# Designing a minibinder for a putative pre-16S rRNA nuclease

Our target was a putative pre-16S rRNA nuclease from Candidatus Komeilibacteria.

Target sequence: MRKYLGIDYGDVRIGLALADESNLALPFKIIDTDPKLWDTLEALLRSEGITDLVVGWPISMSGAENERTNKTGIFIAELERRFSLPVHKSDERLSTVAARKESSRARVDAQAAAHILQAYLDSHGPYNTV

Starting binder sequence: SRYYERLSDEEARRAVEEIKRYFEEIDRALETETDPEERDILFAQFDLLFEQYQKIQKAKKGKIINEELLEKAERIREAEARQ

A model of the two together, with the target as the first chain:
């Protein structure tokens, strides 16, 4: 049984989303981007029974790599080093963040992670025509 | 997207019923959750689930009716308005 953790990596905050066999990605948690994040992730991966990681890949519309792309790449490498789980990239150009402008920062961040994960599942899930 | 276009009527009804159950869980959690950040995560869950419901309704041309889902959605919106 597969269970996915979607990750929207950011300089200050990390958004997390969950999906299981239902193919529906839902906002899960927001955590701070600080050294404790690795202990927090380890605990979450274990307690939720996560089998796959999906990380948003922040590539520009032109396809150029930038500082954010580089930081995300370092984060992915560390995920791979620390945890024995598949890490998939989700092209952030394929997701839409549906956020209300009056909403809190947490609501926006949580929705972004869910959209990243949903885009991946839509492309690779059981209902994908490709 | 393509997921909803391929659902049979029976699959769509099950998907809508599942969304209703998520709304019930969200509504229940909002009764006791006081942390603004955690409440915002619950509202984010609601927003995405309601979007999925709308996609199913569009794909099925409004044929899948679930009044209980709409009642639960209204309760969650009322809780958000009080925040």
């Amino acid at each position: 049984m597969r269970k996915y953790l979607g990750i929207d990596y950011g300089d200050v905050r990390i958004g997390l989303a969950l999906a299981d066999e239902s193919n529906l990605a839902l906002p899960f948690k927001i955590i701070d981007t600080d050294p404790k994040l690795w202990d927090t992730l380890e605990a979450l991966l274990r307690s939720e029974g996560i089998t796959d990681l999906v990380v948003g890949w922040p590539i520009s519309m032109s396809g150029a790599e930038n500082e954010r792309t580089n930081k995300t790449g370092i984060f992915i490498a560390e995920l791979e080093r620390r945890f024995s789980l598949p890490v998939h990239k989700s092209d952030e150009r394929l997701s839409t963040v549906a956020a209300r402008k009056e909403s809190s920062r947490a609501r926006v961040d949580a929705q972004a992670a869910a959209h990243i994960l949903q885009a991946y599942l839509d492309s690779h899930g059981p209902y994908n025509t490709v | 997207s393509r997921y909803y276009e391929r659902l049979s009527d029976e699959e769509a009804r099950r998907a809508v019923e599942e969304i209703k159950r998520y709304f019930e869980e969200i509504d229940r959690a909002l009764e006791t959750e006081t942390d603004p950040e955690e409440r915002d995560i619950l509202f984010a869950q609601f927003d995405l689930l309601f979007e999925q419901y709308q996609k199913i309704q569009k794909a099925k041309k409004g044929k899948i009716i679930n009044e209980e889902l709409l009642e639960k959605a209204e309760r969650i919106r009322e809780a958000e308005a009080r925040q």

None of these binders was made or tested; every structure and outcome was computed.

## The central helix and its neighbours

The prediction for our first variant, I41V/E80L, showed essentially no effect on binding. The binder's smaller Val41 still rested on target Pro27 and Phe28, trading Lys29 for Ile30. Binder Leu80 lay against target Arg107 without the salt bridge that glutamate had made, so that bridge seemed dispensable here. The starting design remained the current lead.

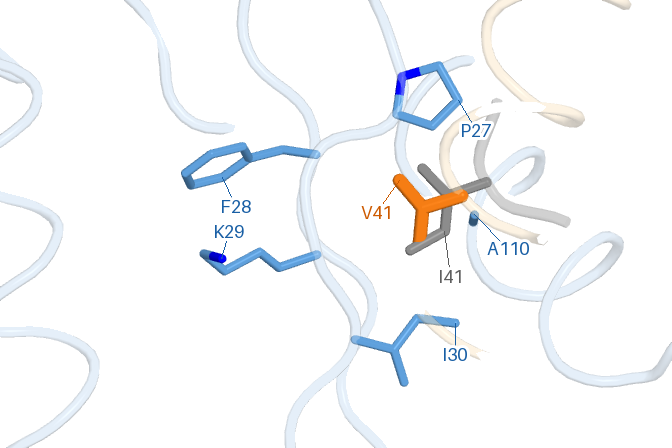
I41V near target Pro27, Phe28, Lys29 and Ile30, with the old side chain gray, the new one orange and target residues blue. Only one of the repeated predictions is pictured each time, with dashes for its possible hydrogen bonds; only those that persist from model to model count as bonds in the text.

After Y3E/F43A, the binder was predicted to hold on about as tightly as the current lead. Its Tyr3 had only grazed target Tyr127, and Glu3 found no lasting partner, while its Ala43 still met target Arg107. Neither ring appeared essential at this stage, and neither edit was kept.

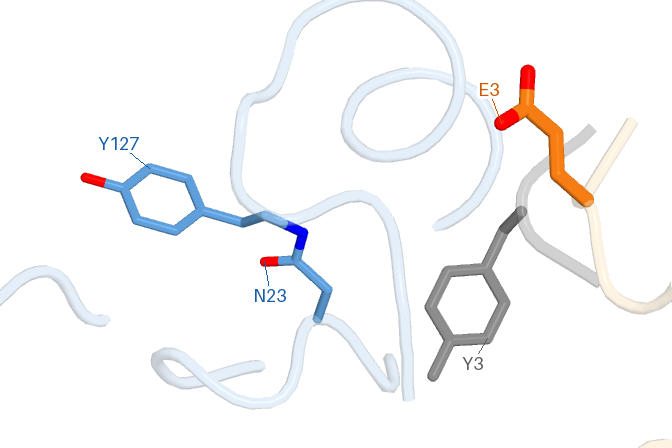
Y3E with target Asn23 and Tyr127.

The D40E/L48S/L49F variant was modelled as binding far less tightly than the current lead. Binder Asp40 had hydrogen-bonded to target Ser104, while the two leucines had covered target Leu24, Leu26, Pro27 and His115. The variant could not be placed reliably, so disrupted hydrophobic packing was only a plausible explanation.

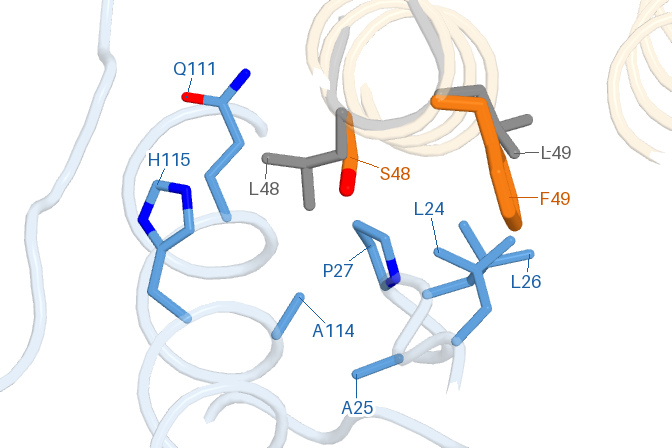
L48S/L49F overlaid on the earlier pose, near target Leu24, Leu26, Pro27 and His115.

D40E/Q52I was expected to bind more strongly, and it became the current lead. With one extra methylene, binder Glu40 formed a salt bridge with target Arg107, where aspartate had bonded to Ser104. Binder Ile52 merely brushed target Leu24, much as glutamine had. The new charge pair looked the likelier contributor, though the edits were never separated.

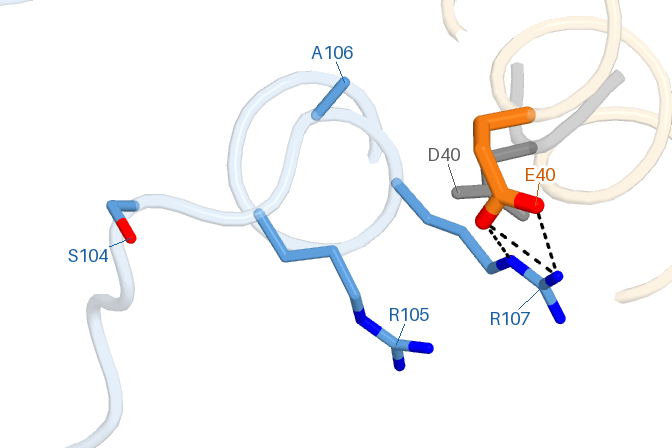
D40E beside target Ser104 and Arg107.

For A44Y/L48N/L49Y, the interface was predicted to bind far worse, and no trustworthy arrangement emerged. Binder Ala44 had nestled against target Pro27, Arg107 and Gln111, probably leaving little room for tyrosine. The other edits added polarity near target Leu26, and could also have contributed.

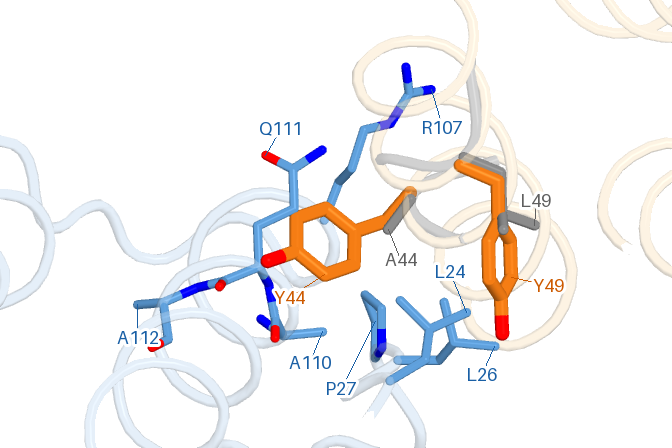
A44Y/L49Y overlaid on the earlier pose, near target Leu26, Pro27, Arg107 and Gln111.

## Along the target's strand

With Y22L/L49V/E80D, computed affinity decreased relative to the current lead, and the binder shifted. Its residue 22 moved from target Leu24 and Leu26 to Leu26 and Phe28, and its residue 49 from target Leu26 to Pro27. Binder Asp80 lost the bridge to target Arg107. Shortening these side chains together may have let the helices slide along the strand.

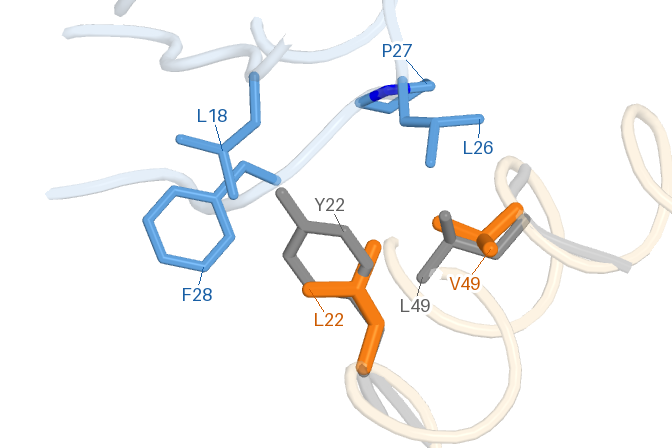
Y22L/L49V near target Leu26, Pro27 and Phe28, with the old binder overlaid on the new pose.

The predicted effect of E18R/L48H on binding was favorable, and both edits joined the current lead. Binder Leu48 had been only loosely engaged. His48 hydrogen-bonded to the target's Ala25 backbone and to Gln118, while fitting against Pro27, Ala114 and His115. Histidine offers a flat ring with polar nitrogens, which plausibly suited this partly polar site. However, binder Arg18 also reached target Leu24, where glutamate had made no stable contact, and the binder's Tyr3 and Tyr4 gained hydrogen bonds to target Asn23 and Asp122, respectively. We could not credit the histidine alone.

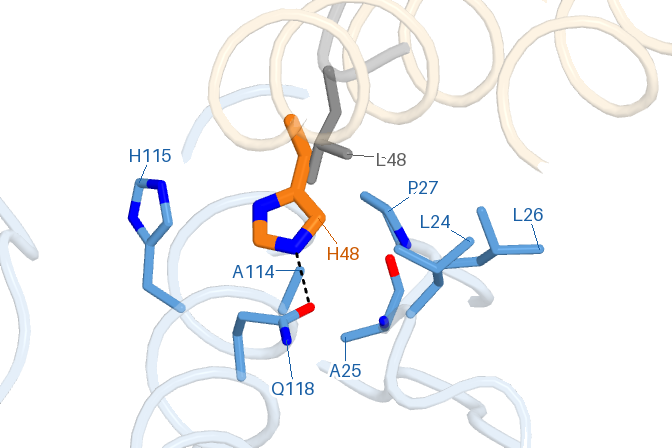
L48H among target Ala25, Pro27, Ala114, His115 and Gln118.

## The target's tail and the Arg107 region

After R6F/E11W, the modelled binder held on far more loosely than the current lead, with no dependable placement. Its Arg6 had leaned on target Tyr127, and its Glu11 had skimmed the same tail. Both edits replaced charges with aromatic rings, but such modest contacts did not explain so large a loss.

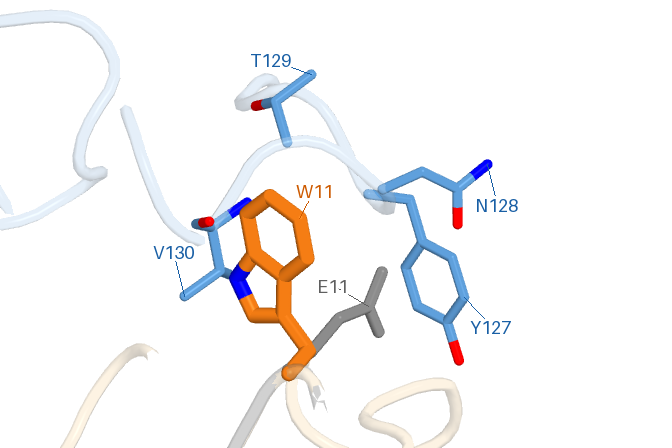
E11W overlaid on the earlier pose, beside target Tyr127 through Val130.

E40K/D47N was predicted to bind far less tightly than the current lead. Binder Glu40 and Asp47 had both formed salt bridges with target Arg107. Now Lys40 had no regular partner, Asn47 only grazed target Gln111, and even the unedited binder Glu80 lost its bridge. Reversing one charge and removing another probably dismantled the acidic cluster around that arginine.

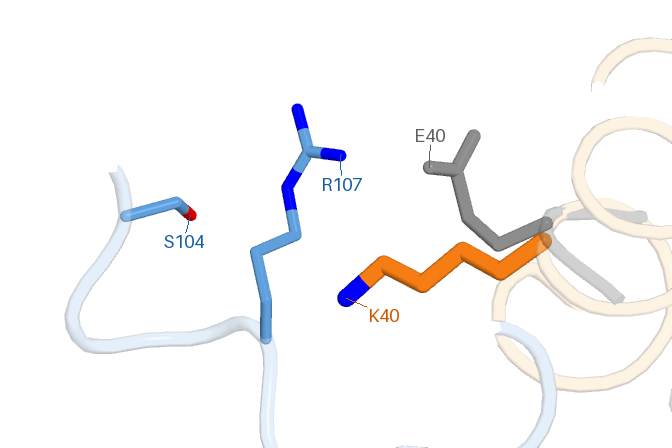
E40K with target Ser104 and Arg107.

Y4F/D47W was expected to show much weaker binding than the current lead. Phenylalanine lacked the hydroxyl of binder Tyr4, a residue that had hydrogen-bonded to target Asp122, and tryptophan could not replace the charge binder Asp47 had offered target Arg107. Either loss might have mattered, but the modelled complex was too uncertain to interpret.

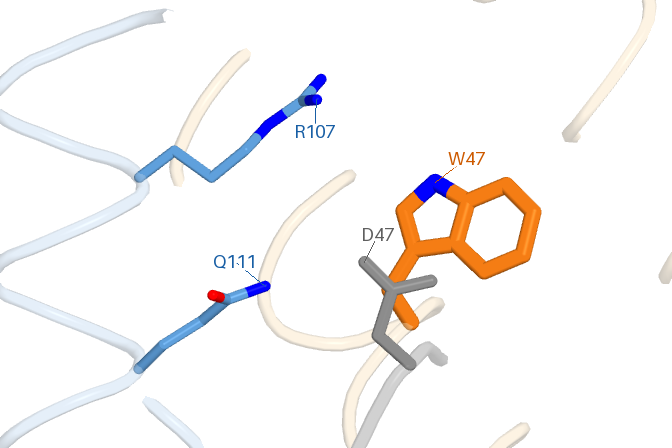
D47W with target Arg107 and Gln111.

For R18L/F43Y, the computed interface bound far worse, and the binder's position was unresolved. Its Arg18 had lain against target Leu24, while its Phe43 had scarcely reached target Arg107. Arginine's length or charge may have been missed, although the old contacts offered no clear explanation.

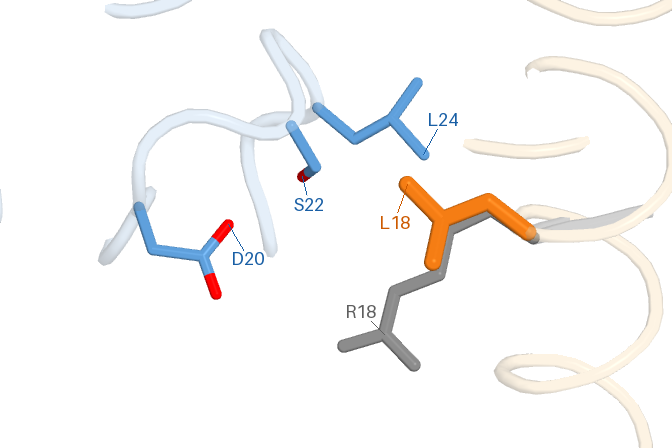
R18L overlaid on the earlier pose, near target Asp20, Ser22 and Leu24.

With E11D/A44K, predicted affinity fell sharply, again without a reliable arrangement. Binder Glu11 had been peripheral, whereas its Ala44 had sat against target Pro27 and Gln111. Lysine presumably crowded that spot, as tyrosine may have done, and also brought positive charge near target Arg107.

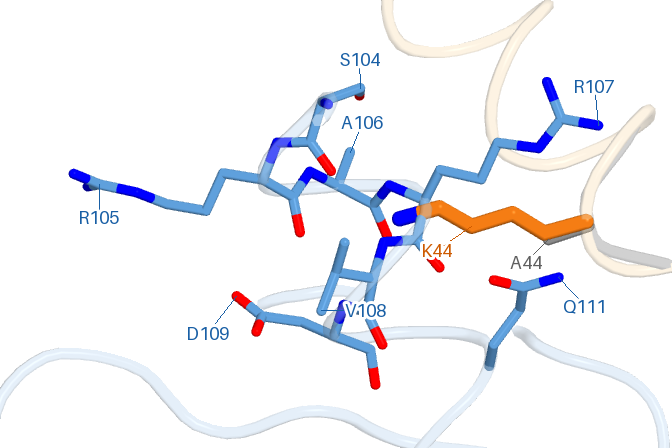
A44K overlaid on the earlier pose, near target Arg107, Asp109 and Gln111.

## Around target Leu24 and Pro27

The prediction for R6Y/L49S was strongly unfavorable for binding, and the binder sat differently. Its Tyr6 lost arginine's contact with target Tyr127. Its Leu49 had covered target Leu24 and Leu26, but Ser49 only brushed Pro27. A small polar side chain was probably a poor match for that greasy patch.

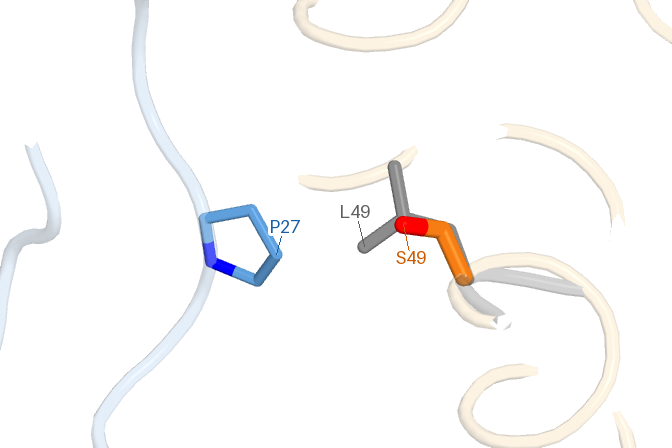
L49S near target Pro27, with the old binder overlaid on the new pose.

After Y3Q/Q45H, the binder was predicted to hold on more loosely than the current lead, in another orientation. Its residue 3 left target Asn23 and Asp122 for Leu24 and Gln118. Binder Gln45 had hydrogen-bonded to the target backbone at Pro27, whereas His45 bonded at Phe28. Backbone partners have little freedom to adjust, so the glutamine may have helped set the binder's alignment.

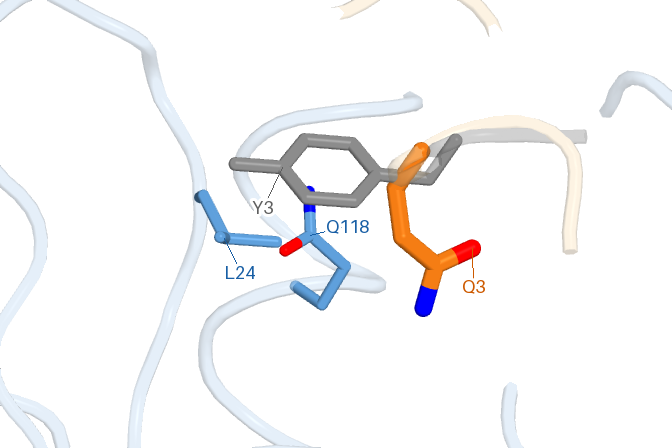
Y3Q near target Leu24 and Gln118, with the old binder overlaid on the new pose.

The A15V/I52Q/I65V variant was modelled as binding more tightly, and it became the current lead. Binder Ala15 had hardly reached target Val130, but Val15 settled against Leu24. Position 52 returned to glutamine and kept its contacts with target Leu24 and Gln118, while position 65 had no persistent target contact before or after. Added hydrophobic cover for Leu24 was a plausible, unisolated cause. The gain came even though the binder's Tyr3 and Tyr4 lost their hydrogen bonds.

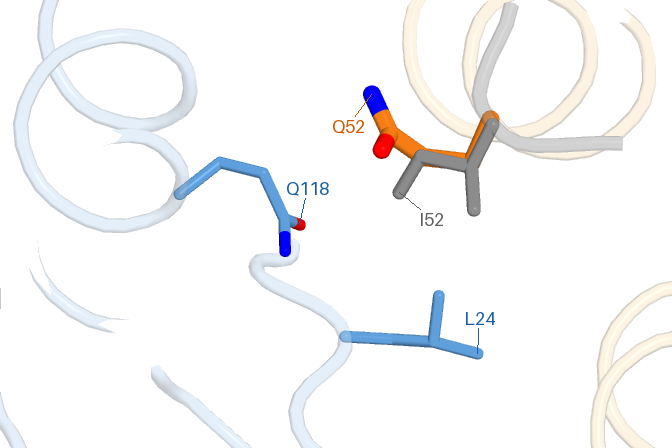
I52Q beside target Leu24 and Gln118.

## The target helix bearing Arg107

R14S/E80R was expected to bind far more weakly than the current lead. Binder Ser14 lost arginine's hydrogen bond to the target's Val130 backbone. Binder Arg80 could not pair with target Arg107, and the bridge from binder Asp47 vanished too. Since leucine had earlier been tolerated at position 80, charge repulsion or the edit at 14 seemed likelier causes than simply losing Glu80.

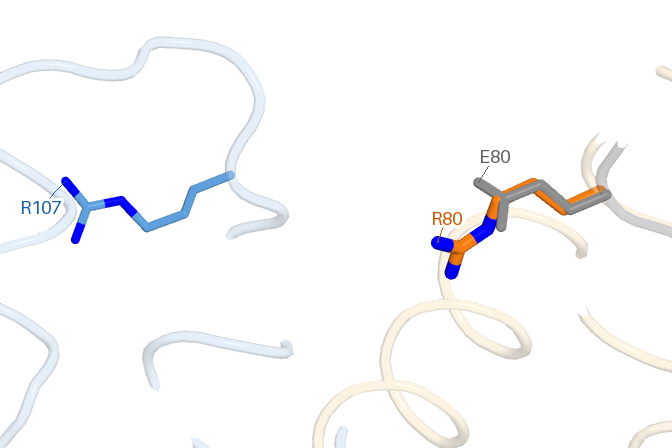
E80R with target Arg107.

For F43I/A44Q, the modelled interface bound far worse. Binder Ile43 lost the ring's contact with target Arg107. Binder Gln44 gained a hydrogen bond to the target's Gln111 backbone, but binder Gln45 and His48 lost their packing against target Leu26 and Ala25, respectively. The extra bulk may have bought one bond at the expense of the neighbouring fit.

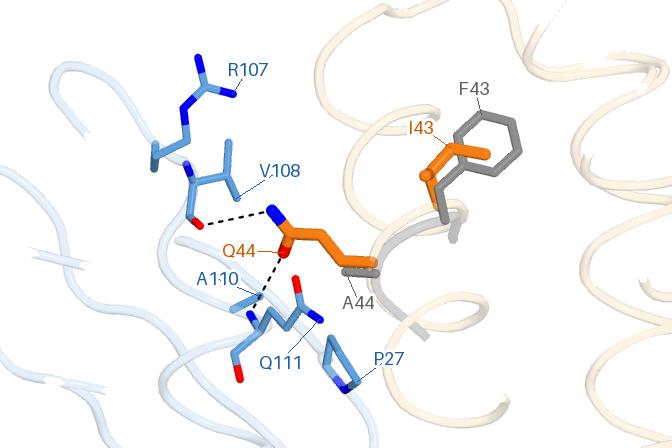
F43I/A44Q near target Pro27, Arg107 and Gln111.

With I19L/F43M, computed affinity decreased relative to the current lead. Binder Leu19 met target Leu24 just as isoleucine had, but binder Met43 no longer engaged target Arg107. The binder's Glu40 also lost its hydrogen bond to target Ser104, and a new bridge from binder Glu38 to Arg107 apparently failed to compensate.

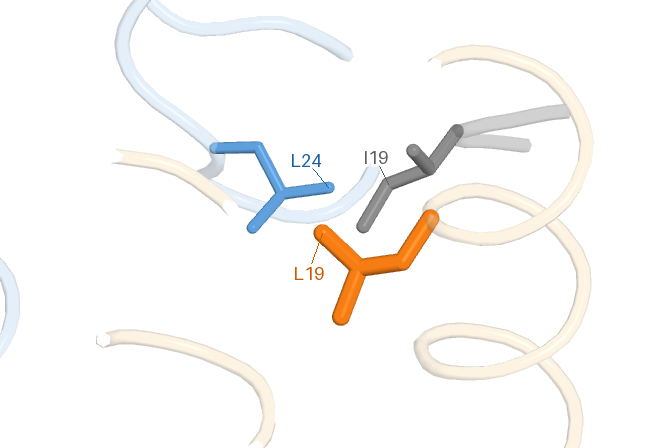
I19L beside target Leu24.

## The whole interface

The best design overall came from the A15V/I52Q/I65V variant. It carried A15V/E18R/D40E/L48H/I65V relative to the start and was predicted to bind far better, with a confidently modelled interface.

Final binder sequence: SRYYERLSDEEARRVVERIKRYFEEIDRALETETDPEEREILFAQFDHLFEQYQKIQKAKKGKIVNEELLEKAERIREAEARQ

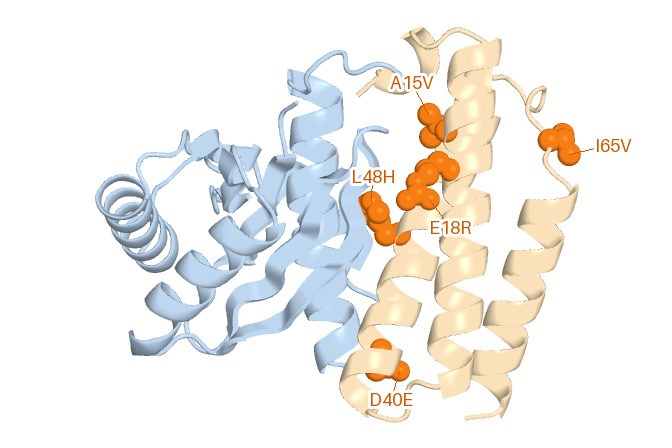
The final complex, with the target pale blue, the binder pale orange and side chains that differ from the start as orange spheres.

So what did this target want? First, the predictions favored acidic side chains around target Arg107. In the final binder, Asp47 and Glu80 formed salt bridges with it, while Glu40 lay against it and hydrogen-bonded to target Ser104. Binder Phe43 added packing, although alanine had been tolerated there early on.

Second, they favored hydrophobic cover for target Leu24 and Leu26, supplied by binder Val15, Ile19, Tyr22 and Leu49. At the edge of that patch, binder Arg18 also paired with target Asp20.

Third, they favored a close fit in the middle: a small Ala44 on the binder, with its Gln45 and His48 hydrogen-bonding to the target strand's backbone.

The predictions disfavored variants with bulk at binder position 44, positive charge at 40 or 80, a neutral residue at 47, or a replacement for leucine at 49. Because every variant combined edits, each of these preferences remained an inference.